Mutating a minibinder against RimM

The target is the PRC barrel domain of ribosome maturation factor RimM from Rhodospirillum rubrum.

Target sequence: EDEYYHADLIGLPVDLVDGGRLGVVHSVHDFGAGDMLEVTLAQGRRSVLLPFTKAVVPLVDVKAGRLVADPPLGL

Starting binder sequence: SNPNVDEKYARRVLKELYRRIMSGEKEVKGEIELKDGRIVHVKIEKLSDNVYEVSLYLEKESGEKVLIKKITAEEPLIEVALGIFFRLILEIQ

In silico complex, binder last:
């Protein structure tokens, strides 16, 4: 069972399942029926919003200080 | 709060853009004129069946448009992206 607070995720790198760096967690939003991540890309003025689910974010590793994402097609 | 921003008007513009894009338009644009004469531009563009790009620009009095933020999101999250934009608009200096 995963035990972490949303605040612990802010600032952590988000890597892609296929390799490379998507960006950094900017915020976590509570969306009623589920949470979502705002990930700021390298440019800083571009972000992606991802559903915070096991399918889209298969790994949350607070101890290692990183997340791994498999974002939707078109990112 | 921001003295240059009419919050009710800004919110109404964003809500109307949301309604238009969800009604099937592929690209919608809106403008929010600030009390100091600058113009905020908001665009929502459908990139694919479920993926949208939402963009926020500030047009200076000179006519120069400066990107504030661009967010890529799936359809259910468009409204969240516009909420983020509303907060950013209130923070414009």
């Amino acid at each position: 069972e995963d035990e972490y607070y949303h605040a612990d995720l802010i600032g952590l790198p988000v890597d892609l399942v296929d390799g490379g760096r998507l960006g950094v967690v900017h915020s976590v939003h509570d969306f009623g029926a589920g949470d979502m991540l705002e990930v700021t890309l390298a440019q800083g003025r571009r972000s992606v919003l991802l559903p915070f689910t096991k399918a889209v974010v298969p790994l949350v590793d607070v101890k290692a200080g990183r997340l791994v994402a498999d974002p939707p097609l078109g990112l | 709060s921001n003295p240059n921003v009419d919050e009710k008007y800004a919110r109404r513009v964003l809500k109307e853009l949301y309604r238009r894009i969800m009604s099937g338009e592929k690209e919608v644009k809106g403008e929010i004129e600030l009390k100091d004469g600058r113009i905020v531009h908001v665009k929502i563009e459908k990139l694919s069946d479920n993926v949208y790009e939402v963009s926020l620009y500030l047009e200076k009095e000179s006519g120069e448009k400066v990107l504030i933020k661009k967010i890529t999101a799936e359809e259910p999250l468009i409204e969240v992206a516009l909420g983020i934009f509303f907060r950013l608009i209130l923070e414009i200096q």

Nothing here is measured: every structure and every effect on binding is a computed prediction.

The first mutant puts V66→D, I68→Y and I71→Q into strand 4 of the starting design, which is the template until a better design replaces it. This binder is predicted to stick to the target far worse than the template. Originally, binder I71 rests against target L49, while V66 and I68 only graze target R45. The mutant cannot be placed reliably on the target. A polar glutamine may be a poor partner for leucine, but the three mutations cannot be judged separately.

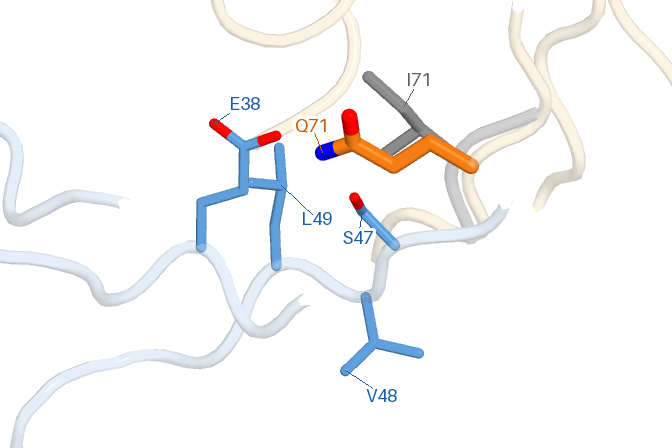
I71→Q overlaid on the template's pose, with the old side chain gray, the new one orange, and target E38, S47, V48 and L49 blue. Here and below, any dashes link polar atoms that lie close in one sampled model; some don't hold up in repeat predictions, and the text doesn't count them.

I84→T, in the binder's helix 2, weakens predicted binding. The isoleucine lies against target H29, and with threonine no dependable bound arrangement emerges. Threonine is also branched, but smaller and more polar, so the position probably needs nonpolar bulk.

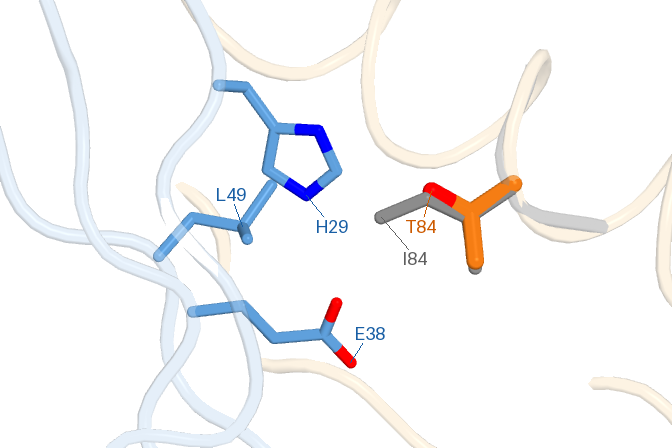
I84→T overlaid on the template's pose, near target H29, E38 and L49.

For L67→P in strand 4 with L77→R in helix 2, the computed change in binding is a large decrease. In the template, the backbone of L67 hydrogen-bonds to target R45, and L77 nestles against target M36, L49 and L50. The mutant's placement is uncertain, and either mutation could be responsible: proline lacks an amide hydrogen and distorts strands, while arginine brings charge to a greasy patch.

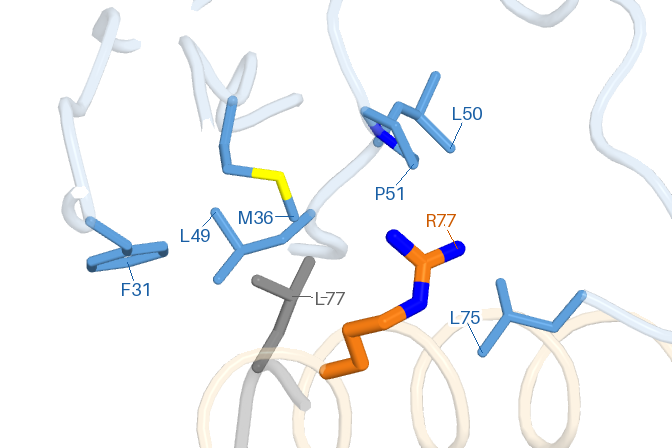
L77→R among target F31, M36, L49, L50, P51 and L75.

It seems from the prediction that V66→W, I68→E and E74→L together are very unfavorable to binding. The two strand 4 residues originally just brush target R45, and binder E74, in the following loop, leans on target P72. With no trustworthy complex for the mutant, these modest contacts do not explain so large a loss.

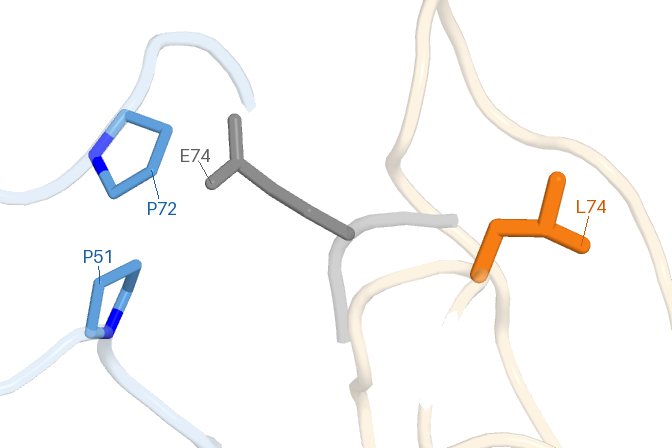
E74→L overlaid on the template's pose, beside target P51 and P72.

K70→W, in strand 4, yields a binder expected to grip the target about as firmly as the template, and is not kept. Both residues lie against target R46 and form backbone hydrogen bonds with target R45 and S47. Tryptophan removes a positive charge close to that of R46 without evident benefit, suggesting that backbone pairing matters more here than the side chain.

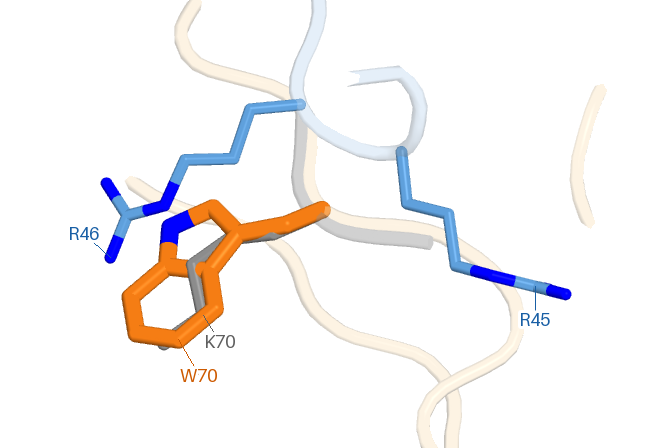
K70→W beside target R45 and R46.

The binder bearing I68→E in strand 4, with A81→W and I84→N in helix 2, is predicted to stick far worse than the template. Beforehand, I68 and A81 only skim target R45 and L49 respectively, and I84 meets target H29. Afterward there is no well-defined complex. A polar residue at 84 echoes the threonine result, though the bulky tryptophan or the new charge could also contribute.

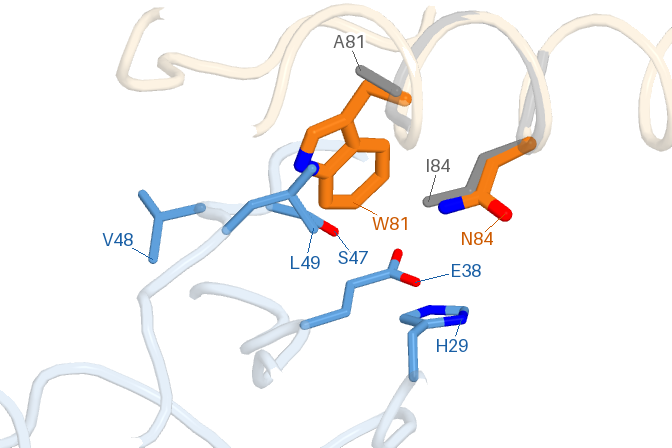
I84→N and A81→W overlaid on the template's pose, near target H29, E38, S47, V48 and L49.

S48→A, in the binder's strand 2, leaves modelled binding essentially as is. Neither residue makes lasting contact with the target, and the template stays unchanged.

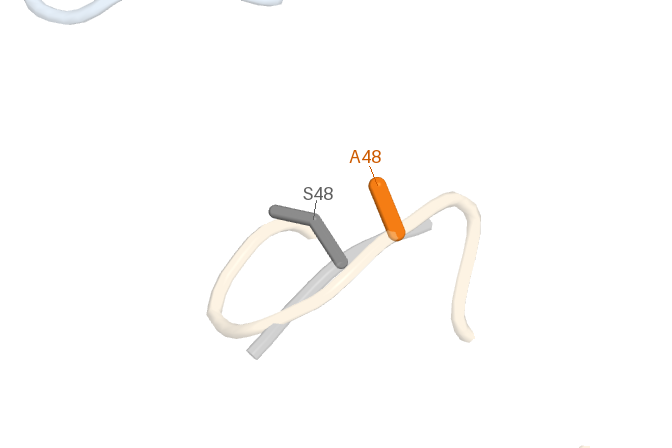
S48→A, with no target residue near enough to draw.

For P76→Y, in helix 2, the computed change in binding is a large increase. The proline has no stable contact with the target, whereas tyrosine reaches target F31. Elsewhere, binder V51 in strand 3 now meets target G74 and L75. The aromatic ring probably helps by covering the nonpolar surface of F31, and the added V51 contacts suggest that the binder also settles a little differently. This mutant becomes the template.

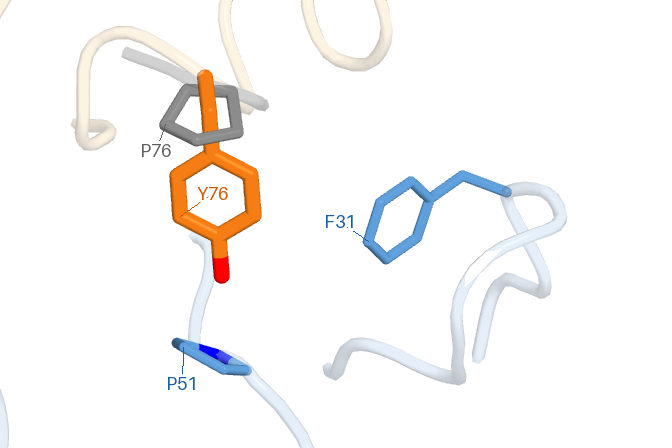
P76→Y beside target F31 and P51.

Combining V51→L, T72→Y and L77→I yields a binder expected to grip less firmly than the new template. At 72, in strand 4, tyrosine keeps the backbone bonds to target S47 and L49 but trades target L75 for L41, R46 and V48. Binder residue 51 loses target G74, and residue 77 exchanges target F31 for M36 and P51. Although binder I84 picks up target L49, binder A73, E74 and Y76 lose target L49, P72 and F31 respectively. The large ring at 72 may shift the stretch that follows it, but it is not tested alone.

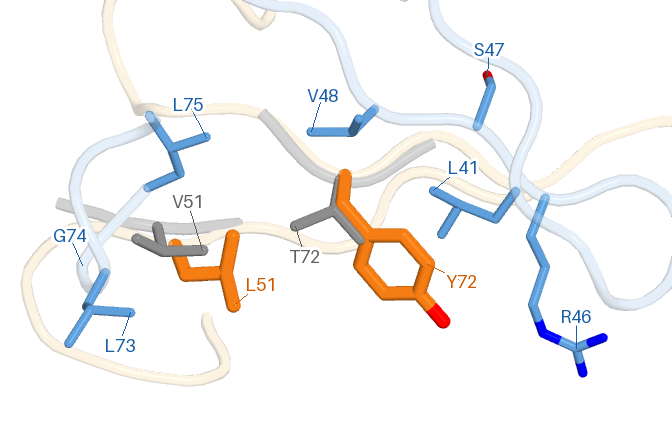
T72→Y and V51→L, with target residues including L41, R46, V48, G74 and L75.

K70→H and I71→R, placed in the template's strand 4, appear very unfavorable to predicted binding. Binder K70 had paired with the backbone of target R45 and S47, and I71 had covered target L49; the mutant finds no convincing position. Since 70 tolerates tryptophan, the likelier cause is a charged arginine facing that leucine, which would fit the earlier mutant containing I71→Q.

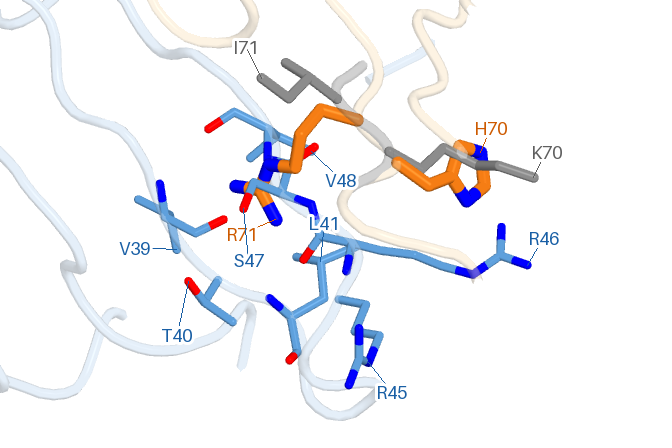
I71→R and K70→H overlaid on the template's pose, with target residues including R45, R46, S47 and V48.

Y9→E and E74→Q in the binder strengthen predicted binding. Position 9, in helix 1, has no persistent target contact either way. In the loop, glutamine retains target P72 and adds L75. Binder Y76 also gains target P51, while V51 lets go of target L75. A neutral amide plausibly suits this nonpolar corner better than a carboxylate, though the credit belongs to the pair. Both mutations enter the template.

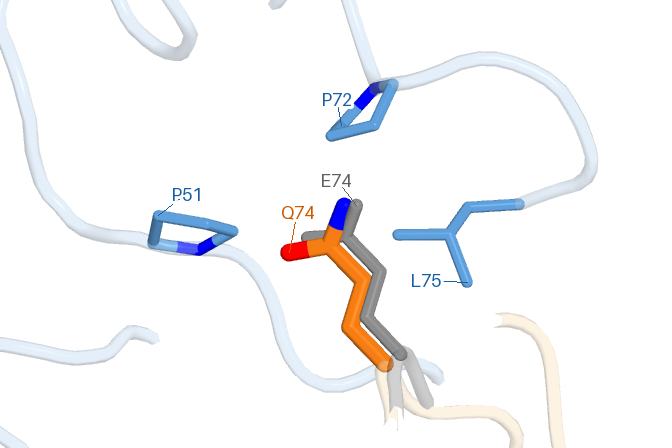
E74→Q beside target P51, P72 and L75.

For Y18→H, L77→A and E91→S, the calculation gives an increase in binding. Binder positions 18, in helix 1, and 91, in helix 2, do not engage the target consistently before or after. Alanine at 77 keeps target M36 but gives up L49. Meanwhile binder Y76 swaps target P51 for M36, and V80 and I84 gain contact with target H29. A smaller side chain may let helix 2 seat more snugly, although no mutant isolates that effect. All three are carried into the template.

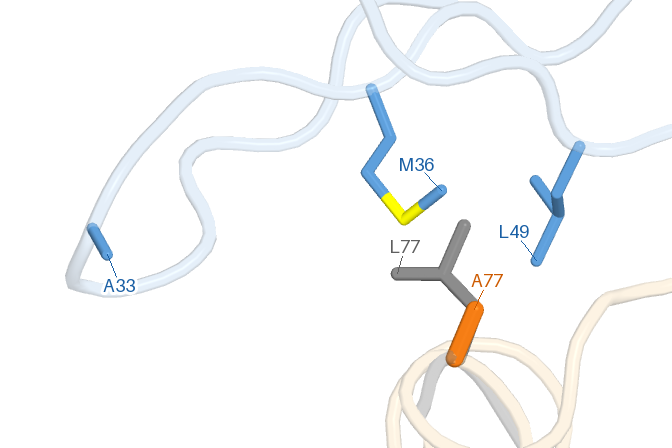
L77→A near target A33, M36 and L49.

The binder bearing L67→K and Y76→F is predicted to stick far worse than the template. L67 both lies along target R45 and hydrogen-bonds to it through the backbone, while lysine hardly reaches it. Phenylalanine at 76 keeps target F31 and M36 and adds P51, but binder A77 loses target M36. Repulsion between lysine and R45 is a reasonable explanation, though the missing tyrosine hydroxyl may matter too.

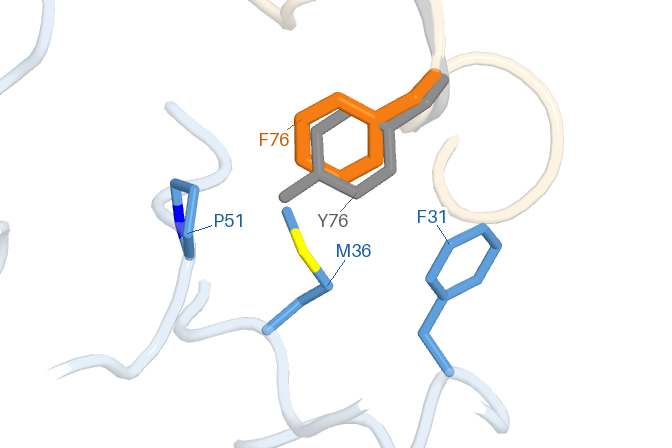
Y76→F beside target F31, M36 and P51.

V51→L and K70→E in the binder weaken modelled binding. Glutamate preserves the backbone pairing and replaces the like-charge encounter with a salt bridge to target R46. Leucine at 51 touches target L75 as well as G74, while binder I84 loses target L49. The local changes look attractive, so the contacts explain this result poorly. V51→L has now appeared in two weaker mutants, though never alone.

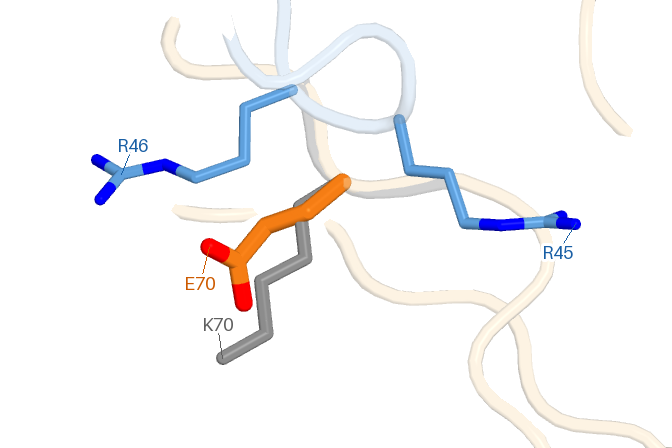
K70→E beside target R45 and R46.

For E33→P, in the binder's strand 1, the computed change in binding is essentially none. Neither residue has a regular partner on the target, and the mutation is not adopted.

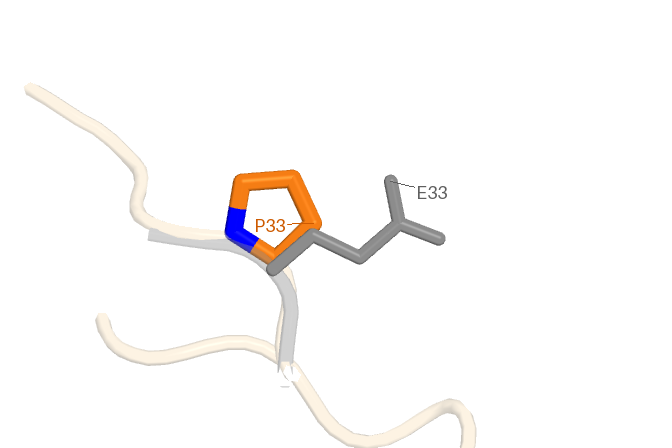
E33→P, with no target residue close enough to show.

It seems that S23→A, placed in the template's helix 1, is inconsequential for predicted binding. The position makes no sustained target contact in either form, and serine stays.

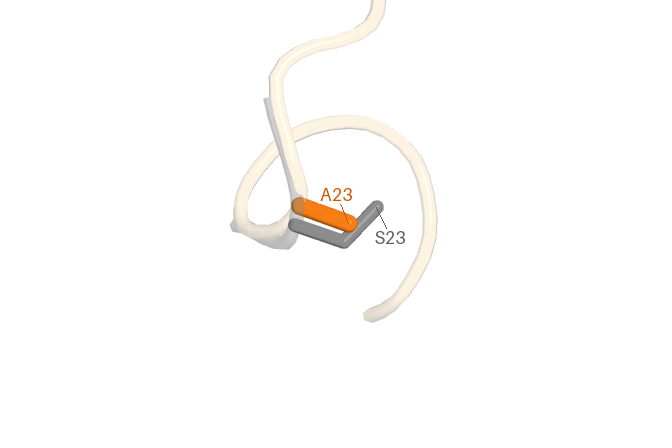
S23→A, with no target residue within drawing range.

K15→R in helix 1 with G83→L in helix 2 yields a binder expected to grip about as firmly as the template. Neither position holds a target contact before or after, even though 83 neighbors binder I84; adjacent residues in a helix point in different directions. Neither mutation is kept.

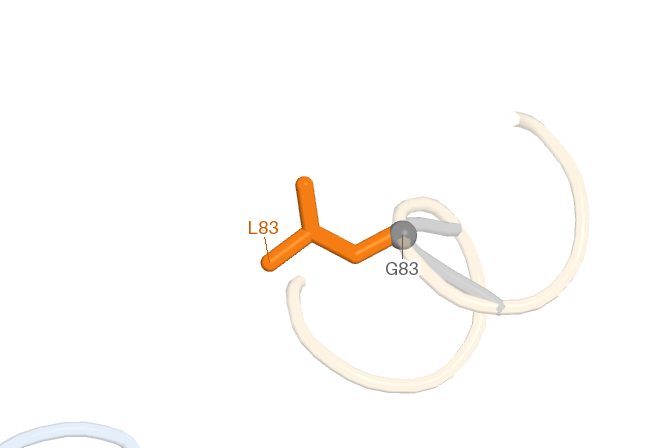
G83→L, with no target residue near enough to appear.

The best design overall carries Y9→E, Y18→H, E74→Q, P76→Y, L77→A and E91→S. It is predicted to bind far better than the starting design, with a confidently modelled interface.

Final binder sequence: SNPNVDEKEARRVLKELHRRIMSGEKEVKGEIELKDGRIVHVKIEKLSDNVYEVSLYLEKESGEKVLIKKITAQEYAIEVALGIFFRLILSIQ

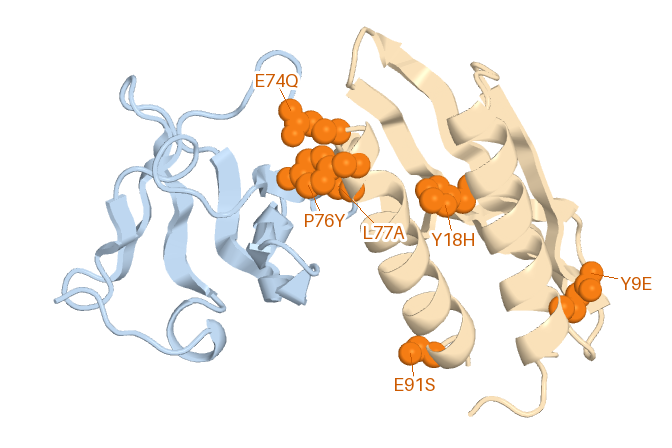
The whole final complex, with the target pale blue, the binder pale orange, and side chains that differ from the start as orange spheres.

The predictions favor a binder that pairs a strand with the target and lays a helix over the nonpolar patch alongside. In strand 4, binder K70 and T72 supply backbone hydrogen bonds to target R45, S47 and L49. Position 70 accepts lysine or tryptophan, and the favored designs retain a small threonine at 72 and nonpolar L67 and I71, against target R45 and L49 respectively. The final design also has salt bridges from binder K69 to target E38 and from binder E53 to target R46, neither tested by mutation.

In helix 2, the clearest predicted gain comes from tyrosine at 76, against target F31. Nonpolar V80 and I84 cover target H29 and L49, with V80 also reaching F31 and M36. A small alanine at binder 77, by target M36, and a neutral glutamine at loop position 74, by target P72 and L75, are favored too, although each arrives with other mutations.

The predictions argue most directly against a smaller, polar residue at binder 84. From combined mutants, they also caution against polar or charged residues at 71, proline or lysine at 67, arginine at 77 and a bulky ring at 72. An added salt bridge or extra contact does not by itself guarantee better predicted binding.